Student: How does a small helical binder grip a site where greasy side chains lie among charged groups and exposed backbone? The target is 3-hydroxyacyl-[acyl-carrier-protein] dehydratase from Myxococcia.

Target sequence: MPTRLNINQIMQFLPHRFPFLFIDAVEDVIPGKELHARKCVSINEMTFLGHFPDNPVVPGVLQIEAMGQCAALLGVLSGAKLDDDKSIYVTAITDCKFRKPVIPGDVMKMVARVERQRLGMWKFACETRVNDGVVSEARITATTGPKVRPEPLPPELPAPPLGKKGSKAESPTPS

Starting minibinder, 63 residues: GEEPVSIDELMEAARRSGQSFLRLLLRAIKEAGMMEQVMSEREARWLLRILRALAREREEARR

This is the structural model for those sequences.
């Protein structure tokens, strides 16, 4: 079992895609126990289109989504050894805390740890660290079910909140 | 002066944009009664705008 995954390997296990895939790499995984991942935070990410123009910060809800993706990935890697036709996805959260803002230039070090596993239900303790300090945490419940495919995104990025009409860049329509 | 964003609006925008896993997270937040703990009103408005933009792009690609 490889203990590290690059983005192409992650995309084989998770259906999430841009702009809501938040795991850049897995740094270590112990199936059934824990997963350590990172997300590099850059100023030019879609996240900072309008959030906020004079104060870019990673939204708390997306930090929870990132930790949830780490938990789901751990569940898939733990369940994939037993059954390749199933997926695992978040069904509940508790105990969310946000301690420090996350900004461009930070590296989010995310950890998901299995606290409990029962017949297709998994409970995880998750945290995110920046510079060895905890910035956010949550407890996440994920449930196994049939594989879920994300609906396709258009080939172009969505218009920013400040954008005008939703024309394709290659073939703009007259206004 | 804008109206408050509801979690149901966020969930519907996630559905329309094809963001199925984010919709499931939003439902978990709703069922836990934790919307205010996980996002401010300003963040909720931002997220709603992003999801609606994604939904419009998706709907236009369908023609």
């Amino acid at each position: 079992m490889p203990t590290r995954l690059n983005i192409n390997q992650i995309m084989q296990f998770l259906p999430h895609r841009f702009p809501f895939l938040f795991i850049d790499a897995v740094e270590d995984v112990i199936p059934g126990k824990e997963l350590h991942a990172r997300k590099c935070v850059s100023i030019n990410e879609m996240t900072f289109l309008g959030h906020f123009p004079d104060n870019p910060v990673v939204p708390g809800v997306l930090q929870i989504e990132a930790m949830g993706q780490c938990a789901a990935l751990l569940g898939v890697l733990s369940g994939a050894k037993l059954d390749d036709d199933k997926s695992i996805y978040v069904t509940a959260i508790t105990d969310c805390k946000f301690r420090k803002p996350v900004i461009p230039g930070d590296v989010m070090k995310m950890v998901a740890r299995v606290e409990r596993q029962r017949l297709g239900m998994w409970k995880f303790a998750c945290e995110t660290r920046v510079n060895d300090g905890v910035v956010s945490e949550a407890r996440i419940t994920a449930t196994t079910g049939p594989k879920v495919r994300p609906e396709p995104l258009p080939p172009e990025l969505p218009a920013p909140p400040l954008g005008k009409k939703g024309s394709k860049a290659e073939s703009p329509t007259p206004s | 002066g804008e109206e408050p964003v509801s979690i149901d609006e966020l969930m519907e925008a996630a559905r329309r944009s094809g963001q199925s896993f984010l919709r499931l997270l939003l439902r978990a937040i709703k069922e836990a009664g934790m919307m205010e703990q996980v996002m401010s009103e300003r963040e909720a408005r931002w997220l709603l705008r992003i999801l609606r933009a994604l939904a419009r792009e998706r709907e236009e690609a369908r023609r």

Tutor: It has to cover nonpolar surface without stranding polar groups away from water. Every structure here, and every gain, loss or tie, is a computational estimate rather than a measurement. Each step changes the template, meaning the best binder so far.

Student: Do Q19L and L22F leave the binder better or worse?

Tutor: Far better, by prediction, and this becomes the template. Binder Leu19, in a loop, keeps the contact with target Phe20. In helix 2, Leu22 meets only that ring, whereas Phe22 also reaches target Val61, Leu62 and Glu65. Filling that space probably helps, though the changes come together.

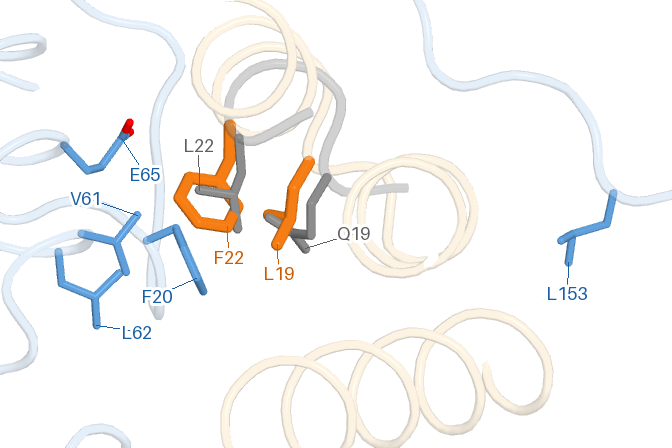
Q19L and L22F near target Phe20, Val61, Leu62 and Glu65, with old side chains gray, new ones orange and target residues blue. Here and below, any dashes link polar atoms that lie close in one sampled model; a bond that most other predictions lack is treated as absent in the text.

Student: What is the expected outcome of M34E with I50F?

Tutor: Likely impaired, so the template stays. In helix 3, Glu34 hydrogen-bonds to the backbone of target Asp95 but gives up methionine's contact with target Ile93. In helix 4, Phe50 trades target Leu49 for Phe20. Putting a charge beside nonpolar surface may cost more than the bond returns.

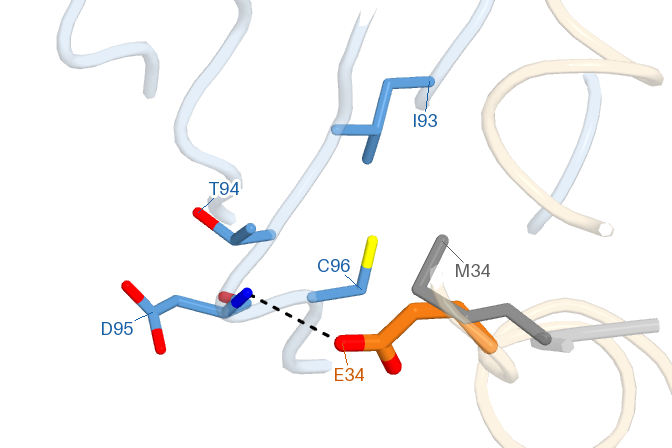
M34E beside target Ile93, Asp95 and Cys96.

Student: Is the binder improved by I50M and R62S?

Tutor: It appears not; predicted binding holds level, and neither is kept. Met50 leaves target Met46 and Leu49 for Phe20, while Ser62 only grazes target Leu153, where arginine rests. Both helix 4 positions seem tolerant.

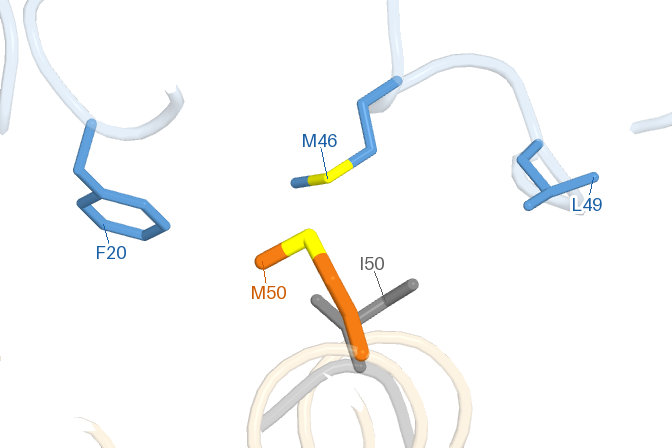
I50M near target Phe20, Met46 and Leu49.

Student: Do F21L and A32F make it bind better?

Tutor: No, it is predicted to bind worse. Leu21, in helix 2, retains target Pro15, His16 and Tyr89, exchanging Ser87 for Val148. Phe32 reaches target Ala92 and Thr94, but binder Met34 loses target Ile93. Either the missing ring at 21 or the added bulk at 32 could be responsible.

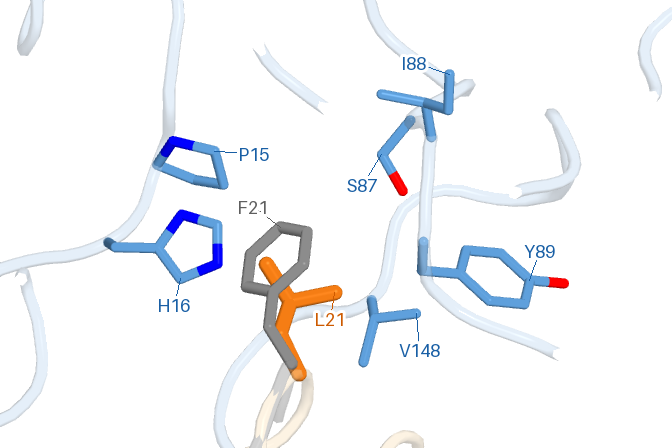
F21L among target Pro15, His16, Ser87, Tyr89 and Val148.

Student: Plainly, does L19W with F21I help or harm?

Tutor: It harms predicted binding badly. Trp19 adds target Pro19 to the Phe20 contact, and Ile21 has the same neighbors as Leu21. The contacts alone don't explain so large a drop; perhaps a branched side chain fills the space poorly compared with a flat ring.

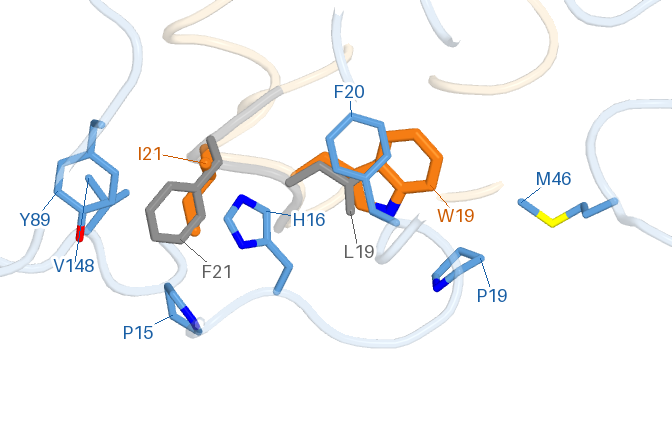
F21I and L19W near target Pro15, His16, Pro19, Phe20 and Tyr89.

Student: Better, worse or tie for F22I and R62Y?

Tutor: Much worse, as modelled. Ile22 loses target Phe20, Val61 and Leu62 and merely brushes Glu65. Tyr62 lies against target Leu153 just as arginine does, so the vacated space at 22 is the likelier cause.

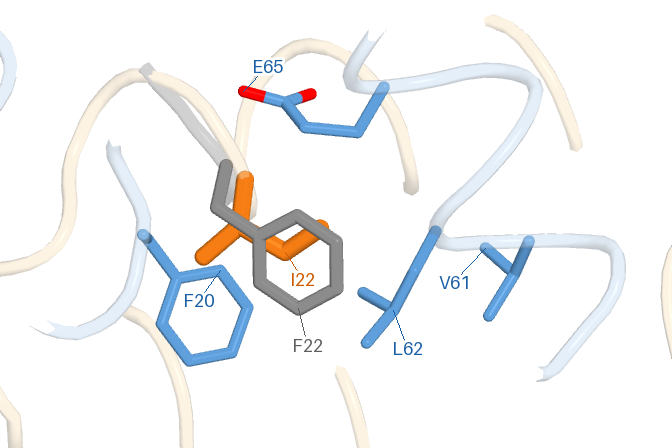
F22I facing target Phe20, Val61, Leu62 and Glu65.

Student: Where do S20I and M34L leave binding?

Tutor: Better, by prediction, and both enter the template. Early in helix 2, binder Ser20 touches target Val148; isoleucine extends that to Pro150, plausibly a better match for two nonpolar neighbors. Leu34 lets go of target Cys96 but holds Ile93. Their contributions can't be separated.

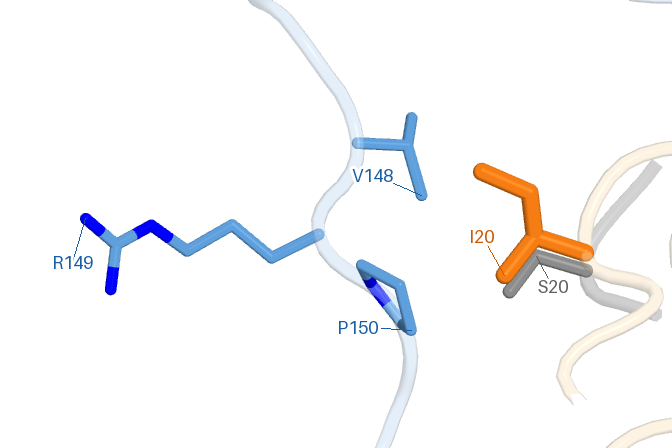
S20I beside target Val148, Arg149 and Pro150.

Student: What should I expect from F22M and R58N?

Tutor: Likely a severe loss. Met22 keeps only target Phe20, and binder Leu25 loses target Val90. In helix 4, Asn58 gives up arginine's faint contact with target Pro150 and Leu153. A flexible chain seems a poor substitute for the broad ring at 22.

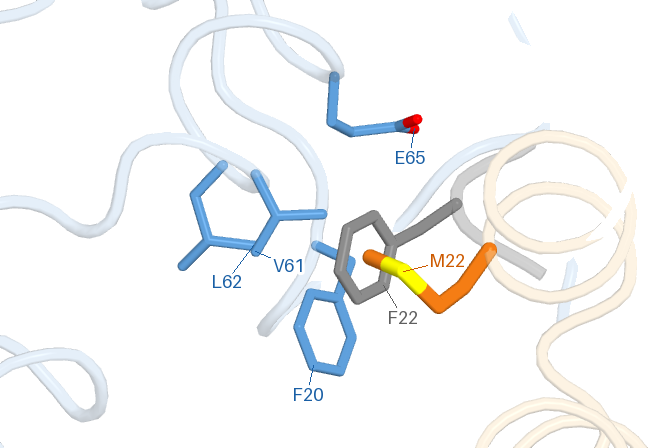
F22M near target Phe20, Val61, Leu62 and Glu65.

Student: Are E43A and R58S an improvement?

Tutor: It appears not; computed binding weakens. Binder Glu43, in helix 4, hydrogen-bonds to target His51 and lies against both it and Phe52. Alanine cannot make that bond and scarcely reaches either ring. Ser58 loses only marginal contacts, so I suspect position 43.

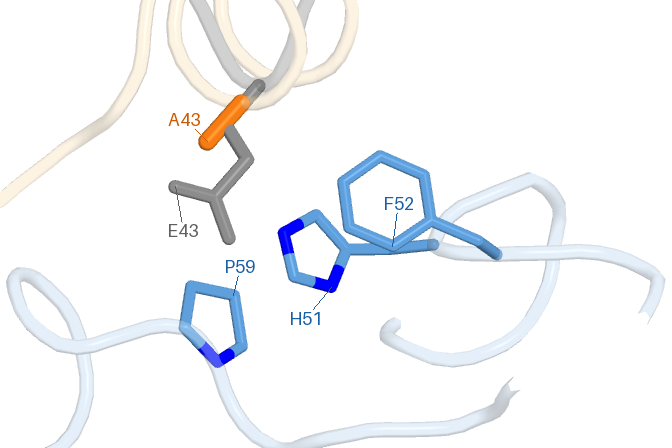
E43A beside target His51, Phe52 and Pro59.

Student: Does binding go up with R16H and I50V?

Tutor: No, it is expected to stay about the same, so the template stands. In helix 1, His16 meets target Pro154 and Leu157, where arginine just skims Leu153. Val50 preserves the contact with target Met46. Extra contact with this outlying loop brings no evident gain.

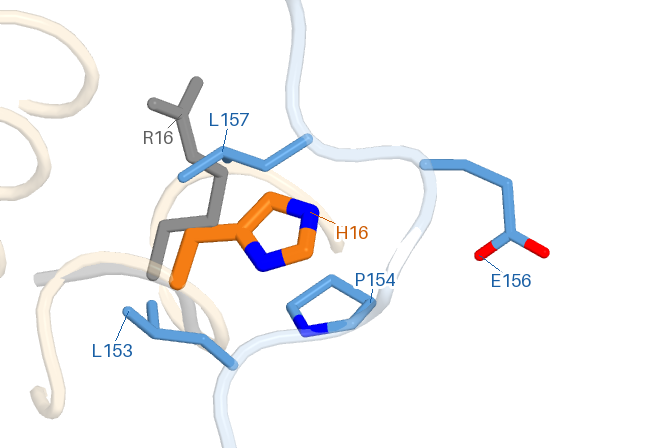
R16H near target Leu153, Pro154 and Leu157.

Student: Does F21V with R23D help or harm?

Tutor: It harms, the prediction says. Val21 retains target His16 but loses Pro15 and Tyr89, presumably being too short. Position 23, in helix 2, has no lasting target contact as either residue, although reversing its charge could still matter.

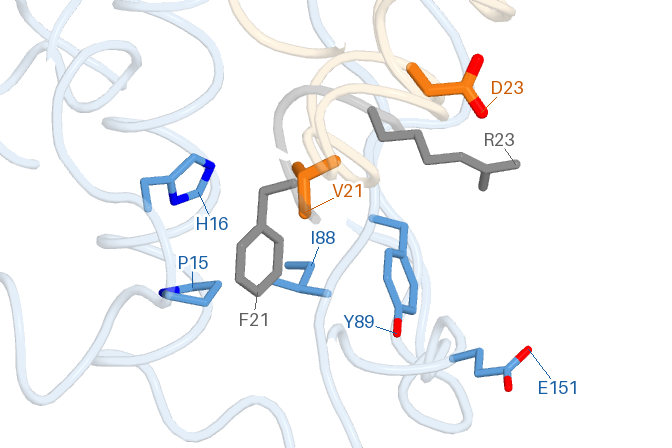
F21V and R23D with target Pro15, His16, Tyr89 and Glu151.

Student: How would you tag R23H with R58E?

Tutor: A predicted tie, so neither is adopted. The binder shifts its position, and neither new side chain holds a stable contact with the target. Both arginines look dispensable, which strengthens the suspicion that the partner changes drive the earlier losses involving 23 and 58.

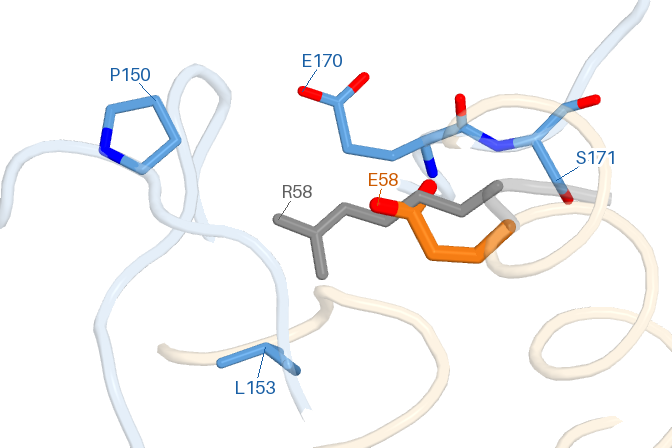
R58E near target Pro150 and Leu153.

Student: Is binding better or worse after F22L and R23Y?

Tutor: Worse, as computed. Leu22 restores the starting residue and again reaches only target Phe20, losing Val61, Leu62 and Glu65. Tyr23 finds no regular partner. This supports the ring at 22 as a source of the first step's gain.

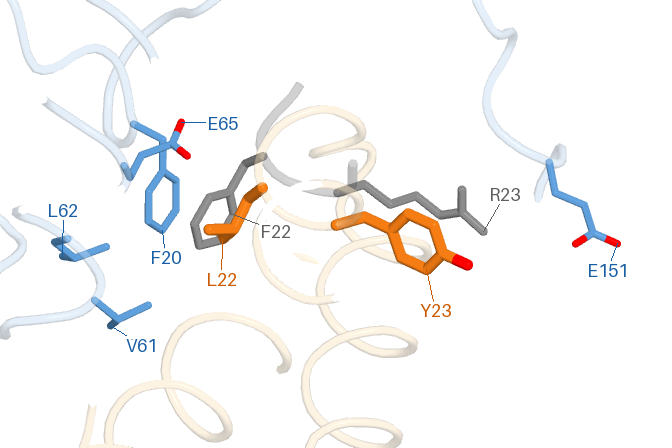
F22L and R23Y with target Phe20, Val61, Leu62 and Glu65.

Student: What is the forecast for F21I with R58L?

Tutor: Likely greatly impaired. The binder has no reliable placement, so the new contacts can't be read. The template's Phe21 rests on target Pro15, His16 and Tyr89, while its Arg58 hardly engages. Losing the ring is the more plausible explanation.

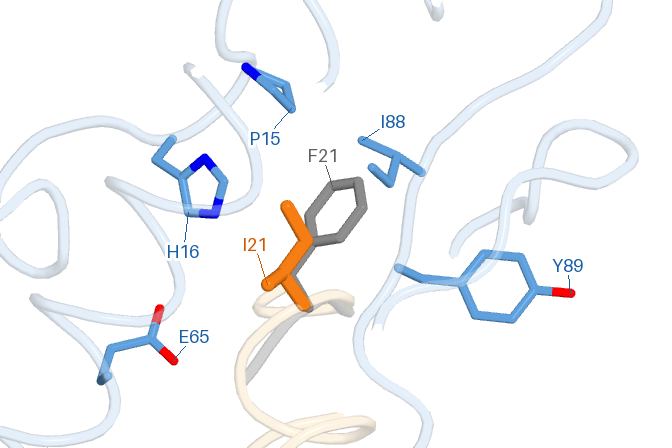
F21I laid onto the template's pose, near target Pro15, His16 and Tyr89.

Student: Do F22M and R42K improve matters?

Tutor: Apparently not; modelled binding falls. Lys42, in helix 4, keeps arginine's contact with target Phe52, but Met22 again holds only target Phe20. Binder Val38 also loses its backbone hydrogen bond to target Val61. New bonds from binder Arg58 and Arg62 to the target's backbone evidently don't compensate.

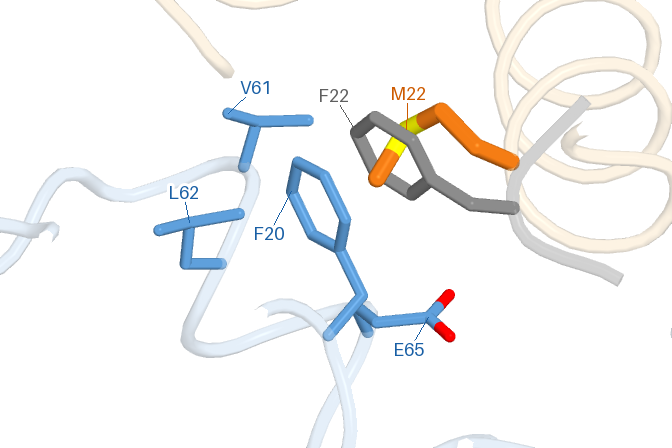
F22M against target Phe20, with Val61, Leu62 and Glu65 nearby.

Student: Do I29V and R62Q strengthen binding?

Tutor: No, predicted binding is about level, and the template stays. In helix 2, Ile29 only brushes target Val61 and Ile93, and valine still grazes Ile93. Gln62 takes over arginine's contact with target Leu153. Little seems to depend on either difference.

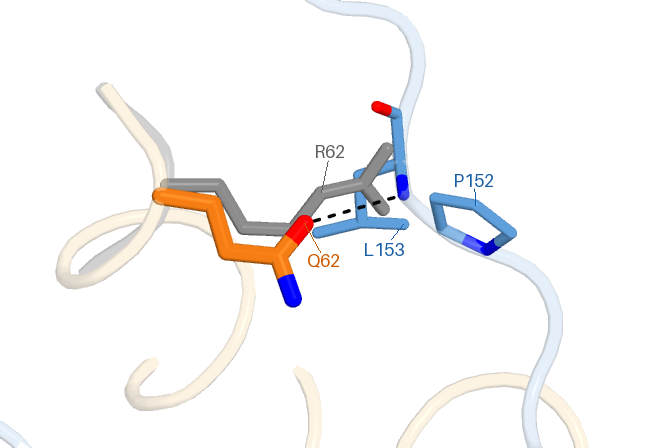
R62Q near target Pro152 and Leu153, with the old binder laid onto the new pose.

Student: Does L24S with R42E help or harm?

Tutor: It helps, by prediction, and both are carried forward. In helix 2, Ser24 keeps leucine's contact with target Tyr89 and adds a hydrogen bond to the backbone of target Val90. Binder Phe21 leaves target Pro15 and gains Glu65 and Gly68, while Glu42 still lies on target Phe52. A small hydroxyl may satisfy the exposed strand and let the helix settle closer, though the charge reversal could contribute.

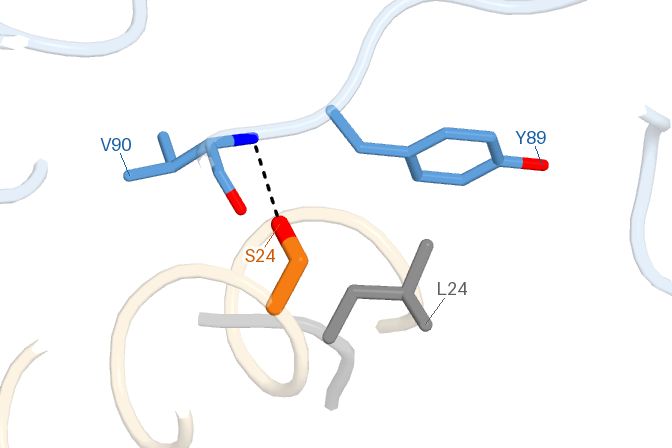
L24S beside target Tyr89 and Val90.

Student: Better, worse or tie for F22R and Q37V?

Tutor: Far worse in the prediction, with no trustworthy bound structure. Arginine brings a charge to the largely nonpolar space that Phe22 fills, despite target Glu65 nearby. In helix 3, valine cannot reproduce Gln37's side-chain hydrogen bond to the backbone of target Cys96. Either could be damaging.

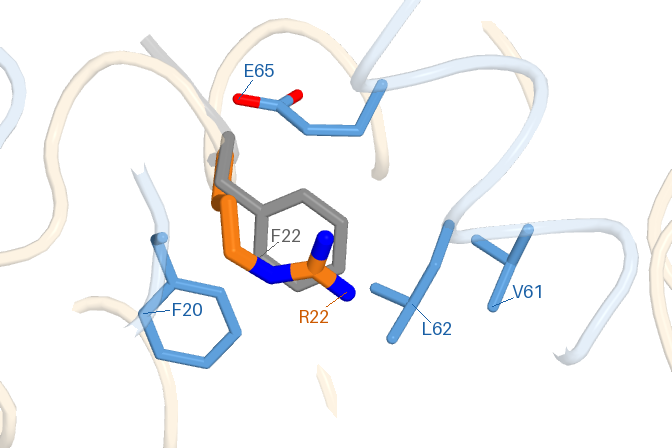
F22R with target Phe20, Val61, Leu62 and Glu65.

Student: Which design comes out best overall?

Tutor: The one carrying Q19L, S20I, L22F, L24S, M34L and R42E. It is predicted to bind far better than the start, with a confidently modelled interface.

Final sequence: GEEPVSIDELMEAARRSGLIFFRSLLRAIKEAGLMEQVMSEEEARWLLRILRALAREREEARR

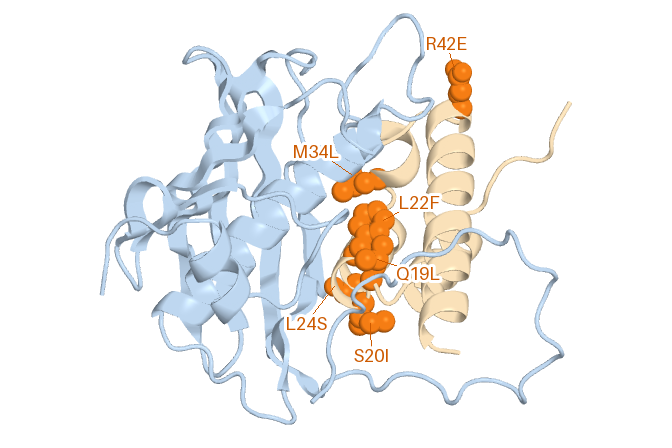
The whole final complex, with the target pale blue, the binder pale orange and side chains that differ from the start as orange spheres.

Student: So what does this target want from a binder?

Tutor: The predictions favor neighboring phenylalanines on helix 2. Binder Phe21 sits among target His16, Glu65, Gly68 and Tyr89, and binder Phe22 spans target Phe20, Val61, Leu62 and Glu65. Every variant replacing either fares worse, although always alongside another change. Around them, the favored design has nonpolar side chains at binder positions 19, 20, 25 and 34.

Polar groups seem most useful where they have a definite partner: binder Ser24 with the target's Val90 backbone, Gln37 with its Cys96 backbone, and Glu43 with its His51. Binder Val38 pairs with the backbone of target Val61, and binder Trp46 covers target Thr47, His51, Pro59 and Leu62, though no step tests either position.

Binder positions 23, 50, 58 and 62 look more forgiving. The predictions argue against aliphatic replacements for either ring, against charge at 22 or 34, and against trimming Glu43 to alanine.